Biochemist: The target is an ACT domain-containing protein from an Armatimonadota bacterium, possibly just one domain of it.

Its sequence is: MTDRTSIETARGISGVEVSLGHALVVVSGLSEEAWGQRMLEALGALKDADHSIDFLKVSSSGFSFVVPESQASSARDALCAAGFDAVVKEGRAILIVRAPNIRDESGLVARIAQLVVRSGATIEQVGDMHSSVQVVVEAAKVERAASVLRDCIGMVEIL

The starting minibinder, 92 residues long, is: SPFKFVIEFIVEILEVIKDMIKKIPENNEDEGSKTFTAKDSDGEDVDIRIDMEVDKKNNRYDVFVDFTDKDGDERLDIVVSGGTINIIPEKR

Here is the predicted structure of the unmutated complex.
């Protein structure tokens, strides 16, 4: 029989929140050498049109972010007018998975991702932060994913 | 909004983060801090403080950016992991 020992501090998933009403905007085709200036040009075009931007992820191949779904068409138009090729995915939600010791718990992000996929949702974007993992998924799938994750609240295995 | 300040200062913030990622390990440190003042689009001063914690084992940098102007403070959290940068406003 495998023994378990509780840790004095909080561990594992401590909460799950859902944020609805988002569209994911993906800008690709940027070279790593020019991404800073090109990203500033793209974000500037969105600022000039007064768009709300959240959950910005930057990588060597481009960047992505969410906007309110009501702003998706105008965000696409602003980026296109500025010369950027953007893919807009409507009907998205942000799944916010609270975990106070993310960097102290090896494999927690991978486990969260596995649970989300097993729930039937497509992971469109993942961002691990200081005390949360935030995942962009289809809005139609988010409540099932949240339910699967909530069943794991407070569960930790210490070997 | 913290993304308003990101849009205005993202290049400066990313260049400072890139420099800190290089210099903190060279100095045998696992944390660092930088401050500077910049002008927003209205010409008003914004004090920017960037704090970084280094986790070399996981190739992870936890970054906290505080923006202070005449109206108060705003905070932005940034995580750099494996060459990917996540920038998400978090509630305080």
């Amino acid at each position: 029989m495998t023994d378990r020992t509780s840790i004095e501090t909080a561990r594992g998933i401590s909460g799950v929140e859902v944020s609805l009403g988002h569209a994911l905007v993906v800008v690709s085709g940027l070279s790593e050498e020019a991404w800073g200036q090109r990203m500033l040009e793209a974000l500037g075009a969105l600022k000039d049109a007064d768009h709300s931007i959240d959950f910005l992820k930057v990588s060597s191949s481009g960047f992505s972010f969410v906007v309110p779904e009501s702003q998706a068409s105008s965000a696409r138009d602003a980026l296109c007018a500025a010369g950027f090729d953007a893919v807009v995915k409507e009907g998205r939600a942000i799944l916010i998975v609270r975990a106070p010791n993310i960097r102290d718990e090896s494999g927690l992000v991978a486990r969260i991702a596995q649970l989300v996929v097993r729930s039937g949702a497509t992971i469109e974007q993942v961002g691990d932060m200081h005390s949360s993992v935030q995942v962009v998924v289809e809005a139609a799938k988010v409540e099932r994913a949240a339910s699967v994750l909530r069943d794991c609240i407070g569960m930790v295995e210490i070997l | 909004s913290p993304f308003k300040f990101v849009i205005e200062f993202i290049v400066e913030i990313l260049e400072v983060i890139k420099d800190m990622i290089k210099k903190i390990p060279e100095n045998n440190e696992d944390e660092g801090s930088k401050t500077f003042t910049a002008k927003d689009s209205d010409g008003e001063d914004v004090d920017i403080r960037i704090d970084m914690e280094v986790d070399k084992k996981n190739n992870r940098y936890d970054v906290f950016v505080d923006f202070t102007d005449k109206d108060g403070d705003e905070r932005l959290d940034i995580v750099v992991s494996g060459g990917t940068i996540n920038i998400i406003p978090e509630k305080r």

What does the site look like?

Structural biologist: It spans a helical face around target Leu40 and Lys47, a strand running through Leu56 and Val58, and a patch formed by Arg103, Asp128, Met129 and His130. All structures and binding outcomes here are computed predictions, not measurements. Each mutant is compared with the template, meaning the best design so far.

Biochemist: How does changing binder Val63 to Ala and Gly83 to Ala affect binding?

Structural biologist: The Val63 backbone hydrogen-bonds to target His130, while Gly83 grazes target Val58, Ser59 and Ser60. The mutant is predicted to roughly match the template, which stays. Ala63 has no lasting contact, but binder Asp62 gains a hydrogen bond to His130, perhaps compensating. Ala83 remains peripheral.

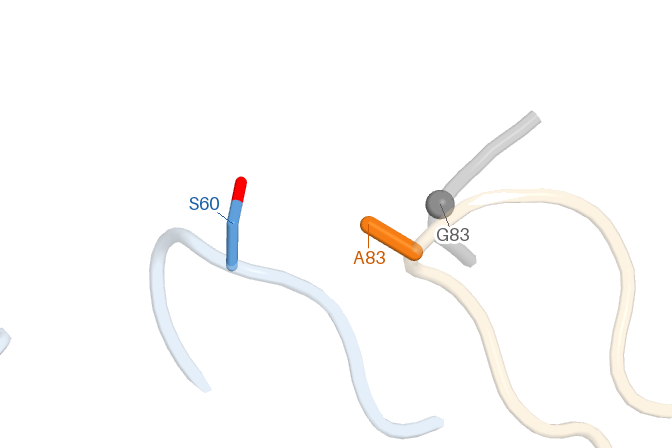
Gly83 to Ala beside target Ser60, with the old residue gray, the new one orange and target residues blue. Here and below, any dashes link polar atoms that lie close in one sampled model; the text counts only contacts that most of the models share.

Biochemist: I only want improvements. Do Ile10 to Phe and Phe64 to Thr together qualify?

Structural biologist: Helical Ile10 brushes target Met39 and Leu43, and Phe64, on the third strand, rests against target His130. They don't qualify; predicted binding is flat. Phe10 packs against target Met39, Leu40 and Leu43, while Thr64 hardly reaches His130, so a gain and a loss may cancel.

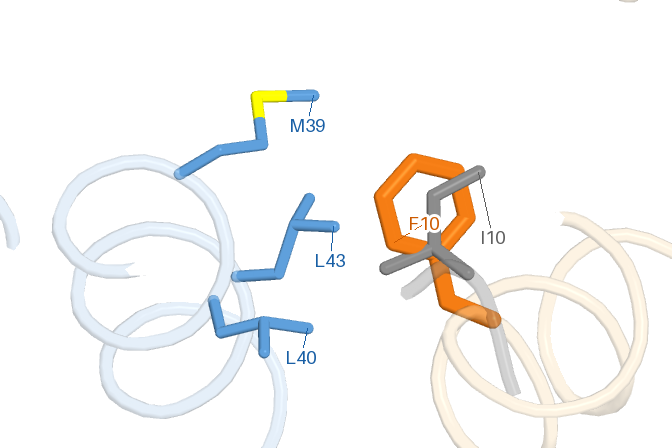
Ile10 to Phe with target Met39, Leu40 and Leu43.

Biochemist: Would Phe64 to Met with Gly83 to Phe bind more weakly or more strongly?

Structural biologist: Phe64 leans on target His130, and loop residue Gly83 lies near target Ser60. Much more weakly, the prediction says. No reliable bound arrangement emerges, so contacts can't explain it. A bulky ring may not fit where glycine sits, but neither replacement is isolated.

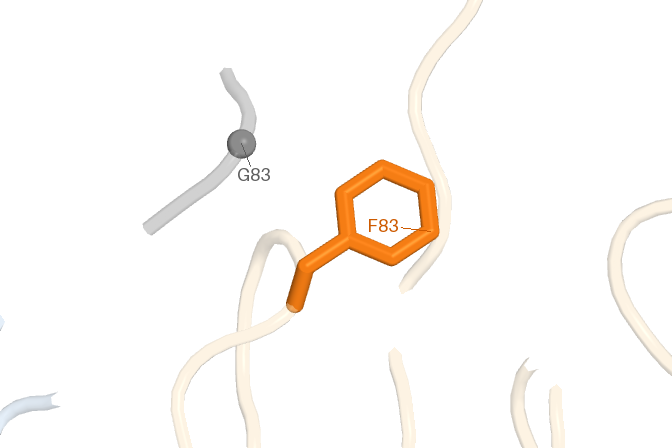
Gly83 to Phe, with the mutant overlaid on the template's pose.

Biochemist: Is binding enhanced by Arg60 to Ile?

Structural biologist: Arg60, on the third strand, lies against target Arg103, forms a salt bridge with Asp128 and hydrogen-bonds to the Met129 backbone. No, predicted binding is diminished. Isoleucine keeps the packing but cannot make those polar bonds, which likely explains the drop. The salt bridge from binder Glu53 to Arg103 also disappears.

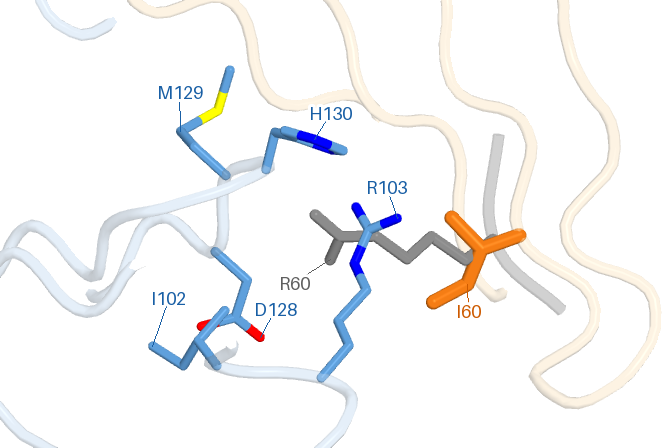
Arg60 to Ile with target Arg103, Asp128, Met129 and His130.

Biochemist: Should Asp77 to Met with Val79 to Phe enhance or reduce affinity?

Structural biologist: Both occupy the fourth strand, Asp77 against target His130 and Val79 against target Asp128 and Met129. They are expected to reduce it sharply. The mutant can't be placed with confidence; larger side chains may crowd this patch, but that is a guess.

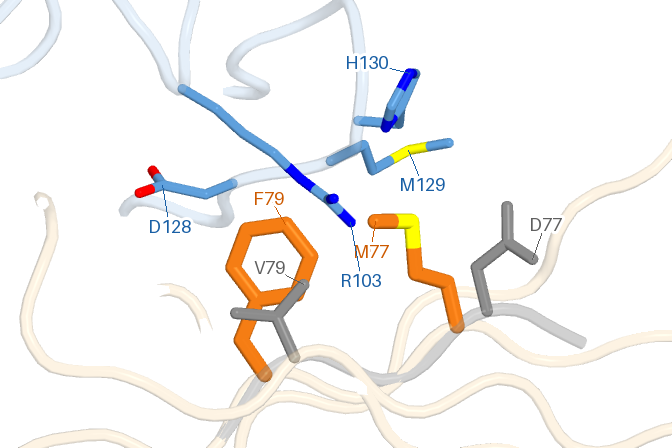
Asp77 to Met and Val79 to Phe with target Arg103, Asp128, Met129 and His130.

Biochemist: How does Phe64 to Leu with Asp77 to Ile compare with the template?

Structural biologist: Both original residues contact target His130. The mutant is predicted to underperform badly. Its placement is too uncertain to read contacts from, though changing these neighbors together may remove the histidine's aromatic and polar support.

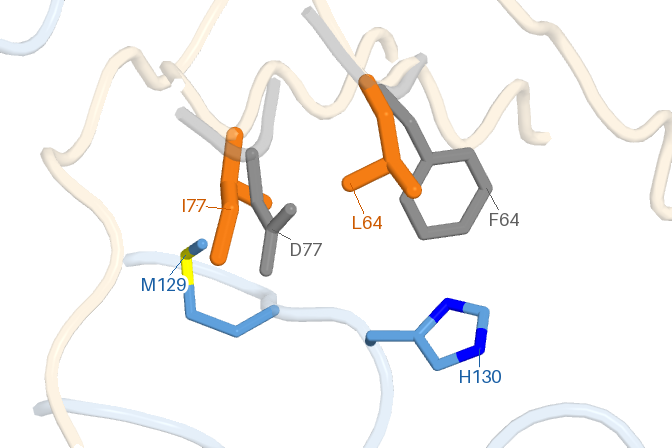
Phe64 to Leu and Asp77 to Ile with target Met129 and His130.

Biochemist: Does Asn58 to Arg qualify as an improvement?

Structural biologist: Asn58, in a loop, only skims target Arg103. It doesn't; modelled binding is about level. Arg58 hydrogen-bonds to the Arg103 backbone, but bringing positive charges together may offset the benefit.

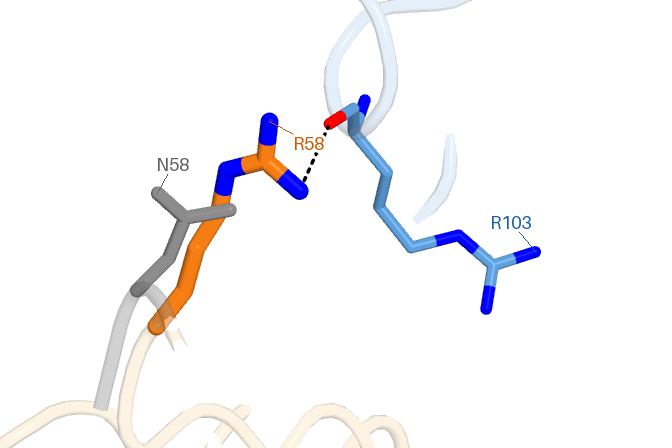
Asn58 to Arg with target Arg103.

Biochemist: Would Leu14 to Asp with Gly83 to Asn be weaker or stronger?

Structural biologist: Helical Leu14 sits against target Trp35, and Gly83 is at the fringe near target Ser60. Far weaker, by prediction. There is no trustworthy pose. A carboxylate would suit the tryptophan's hydrophobic face poorly, although Asn83 could also contribute.

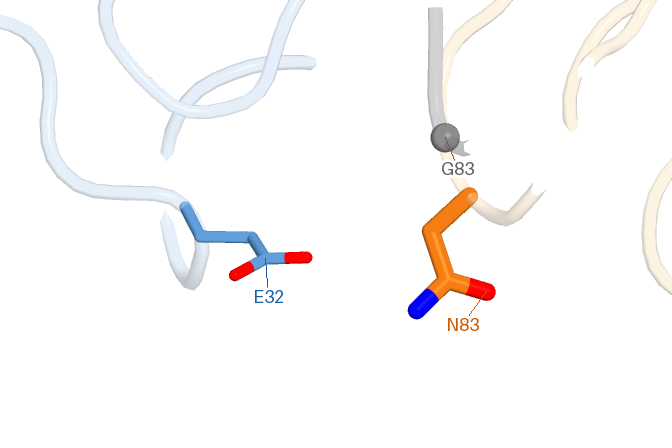
Gly83 to Asn, overlaid on the template's pose, with target Glu32.

Biochemist: Is binding enhanced by Phe64 to Ser with Glu90 to Asn?

Structural biologist: Phe64 contacts target His130, while Glu90, in the tail, has no stable partner. No, predicted binding is essentially unaltered. Ser64 only brushes His130, Asn90 stays free, and binder Asn58 gains a hydrogen bond to the target Arg103 backbone. Together with the threonine mutant, this suggests the ring at 64 is dispensable.

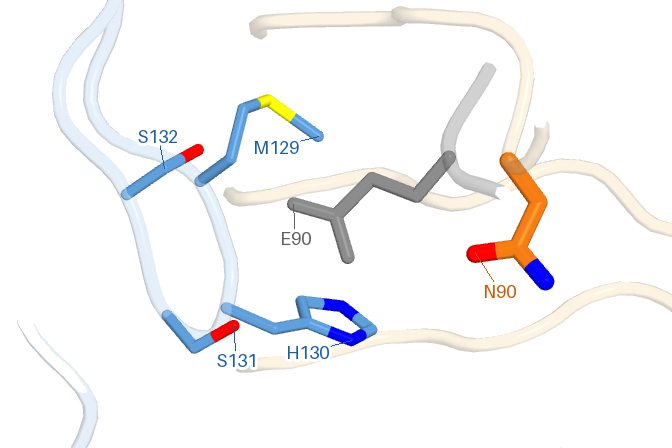
Glu90 to Asn with target Met129, His130, Ser131 and Ser132.

Biochemist: Is Ile10 to Asn with Glu53 to Arg likely to raise or lower affinity?

Structural biologist: Ile10 lightly meets target Met39 and Leu43; Glu53, on the second strand, forms a salt bridge with target Arg103. A steep fall is expected. The bound geometry is unresolved. Repulsion from Arg103 or a polar amide beside hydrophobic residues could each be responsible.

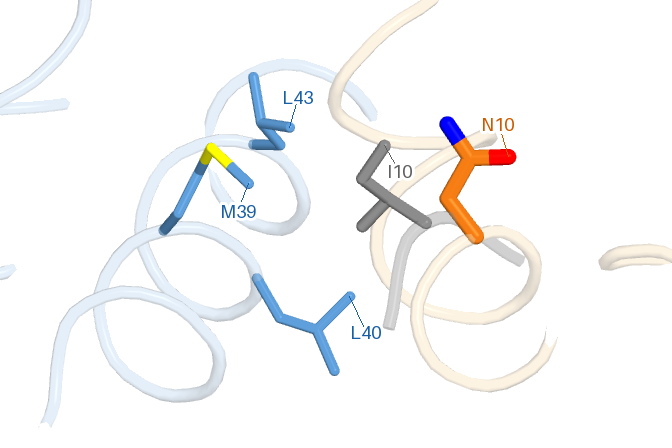
Ile10 to Asn, overlaid on the template's pose, with target Met39, Leu40 and Leu43.

Biochemist: How do Lys4 to Tyr and Asn86 to Thr fare together?

Structural biologist: Lys4, in the N-terminal loop, has no persistent contact, and Asn86, on the fifth strand, touches target Gly127. The mutant is predicted to outperform the starting design by a wide margin, and becomes the template.

Tyr4 packs against target Asp50, His51 and Ser52 and hydrogen-bonds to their backbone. Thr86 meets target Phe55 and Met129, and binder Arg60 adds a hydrogen bond to the target Asp128 backbone. Tyrosine may anchor the loop, while threonine favors strands and offers a methyl group to hydrophobic neighbors. Their contributions can't be separated.

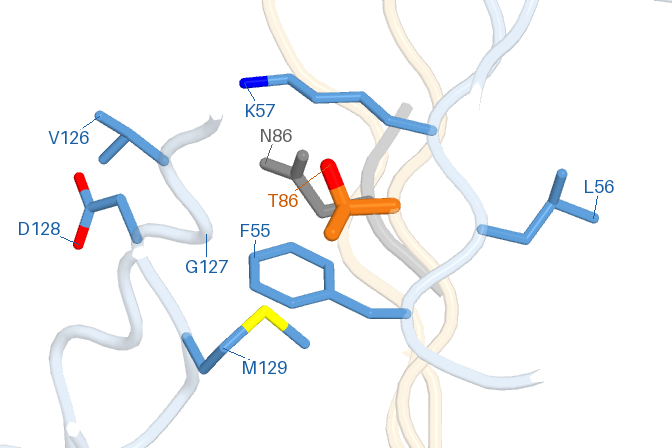
Asn86 to Thr with target residues including Phe55, Gly127 and Met129.

Biochemist: Does Ile7 to Val with Lys91 to Arg earn a place?

Structural biologist: Ile7, just before the helix, contacts target Leu43, Lys47 and Ile53; Lys91, in the tail, holds nothing steadily. It does; predicted binding rises, and both replacements join the template.

Val7 keeps Lys47 and Ile53. Arg91 forms a salt bridge with target Asp54, lies against Ile96, and hydrogen-bonds to Gln134 and, through its backbone, Arg98. Binder Arg92 gives up Asp54, and target His130 trades a hydrogen bond with binder Ile78 for one with Asp62. Arginine's broad, charged tip plausibly helps, though valine may contribute too.

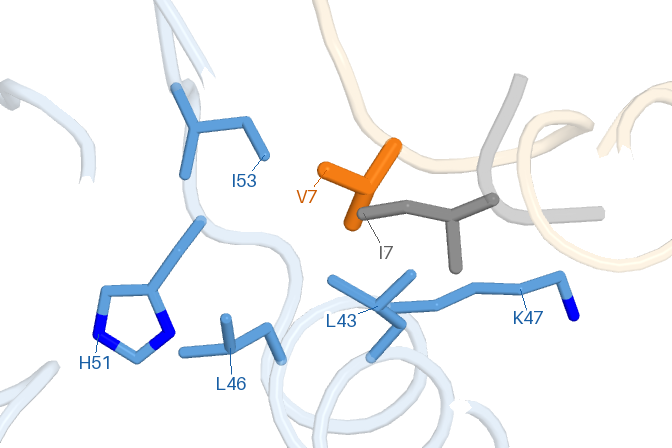
Ile7 to Val with target Leu43, Leu46, Lys47, His51 and Ile53.

Biochemist: Would Val6 to Pro weaken or strengthen binding?

Structural biologist: Val6, in the N-terminal loop, has no regular target partner. It is predicted to strengthen it, so Pro6 enters the template. Proline only grazes target His51 and Ser52, but binder Phe3 now packs against target Ser19, Ile94 and Ile96. The benefit may be indirect, with a stiffer backbone positioning the loop.

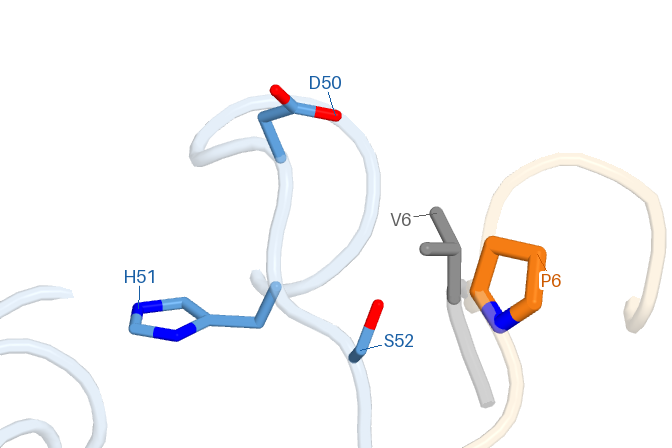
Val6 to Pro with target Asp50, His51 and Ser52.

Biochemist: Is binding enhanced by Ile88 to Phe with Glu90 to Val?

Structural biologist: Ile88, on the fifth strand, nestles against target Phe55, Met129 and Gln134, while Glu90 is unengaged. No, predicted binding is greatly diminished. Phe88 additionally reaches target Gly127 and Asp128, and Val90 stays free. Binder Asp62 and Phe64 gain contacts, but Phe3 loses target Ile94 and Ile96, and Tyr4 loses its backbone hydrogen bond to target Asp54. The larger ring may shift the binder and loosen its N-terminal grip.

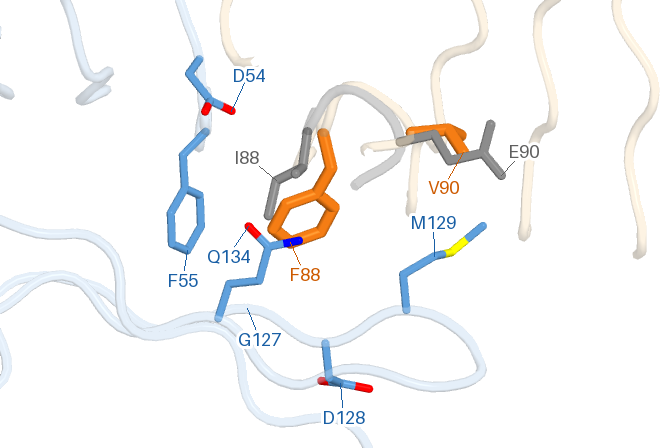
Ile88 to Phe and Glu90 to Val with target residues including Phe55, Met129 and Gln134.

Biochemist: Is Ile88 to Phe alone expected to enhance or reduce affinity?

Structural biologist: Ile88 again starts against target Phe55, Met129 and Gln134. The replacement is expected to reduce affinity greatly, so it is harmful even without Val90. Phe88 adds target Gly127, and polar contacts appear at target Arg103 and His130. Yet binder Phe3 loses target Ile94, and Tyr4 loses hydrogen bonds to target Asp54 and Val67. Extra bulk here again seems to cost contacts elsewhere.

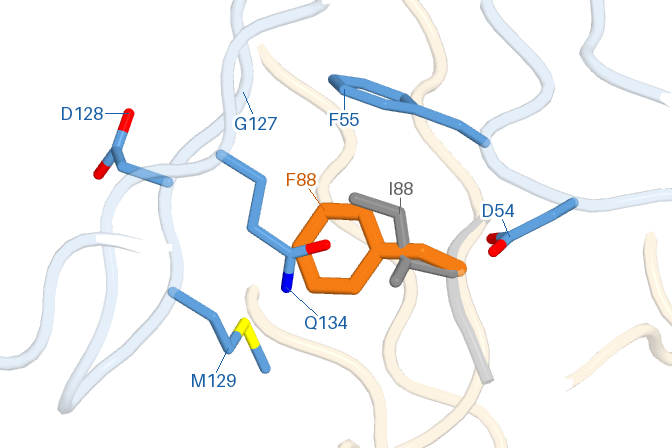
Ile88 to Phe with target residues including Phe55, Gly127, Met129 and Gln134.

Biochemist: Which design comes out best overall?

Structural biologist: The one carrying Lys4 to Tyr, Val6 to Pro, Ile7 to Val, Asn86 to Thr and Lys91 to Arg. It has a confidently modelled interface and is predicted to bind far better than the start.

Its sequence is: SPFYFPVEFIVEILEVIKDMIKKIPENNEDEGSKTFTAKDSDGEDVDIRIDMEVDKKNNRYDVFVDFTDKDGDERLDIVVSGGTITIIPERR

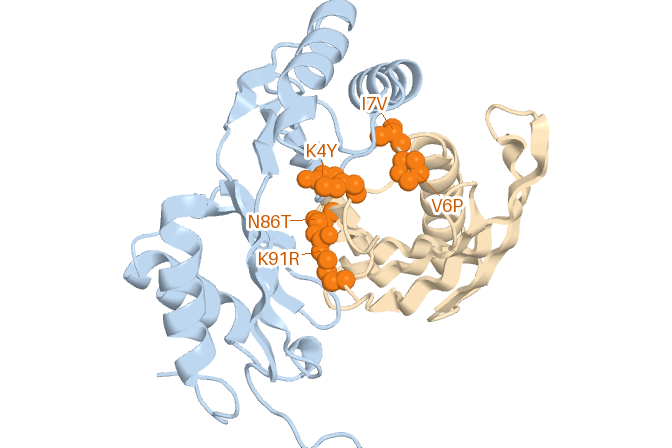
The whole final complex, with the target pale blue, the binder pale orange and side chains that differ from the start as orange spheres.

Biochemist: So what does this target want from a binder?

Structural biologist: The predictions favor an aromatic N-terminal loop with proline at 6. In the final model, binder Phe3 meets target Ile94 and Ile96, while Tyr4 has settled against target His22, Asp54 and Val67. Hydrophobic binder Val7, Val11 and Leu14 cover the helical face and target Trp35.

Binder Ile85 and Ile87 pair backbones with the target strand, accompanied by compact, branched Thr86 and Ile88. Arginines at binder 60 and 91 suit target Asp128 and Asp54, respectively, whereas position 64 accepts small polar residues.

The predictions argue most directly against phenylalanine at 88 and losing the polar reach of Arg60. From paired replacements only, they also discourage larger hydrophobic residues at 77 and 79, anything beyond alanine in size at 83, polar residues at 10 and 14, and positive charge at 53.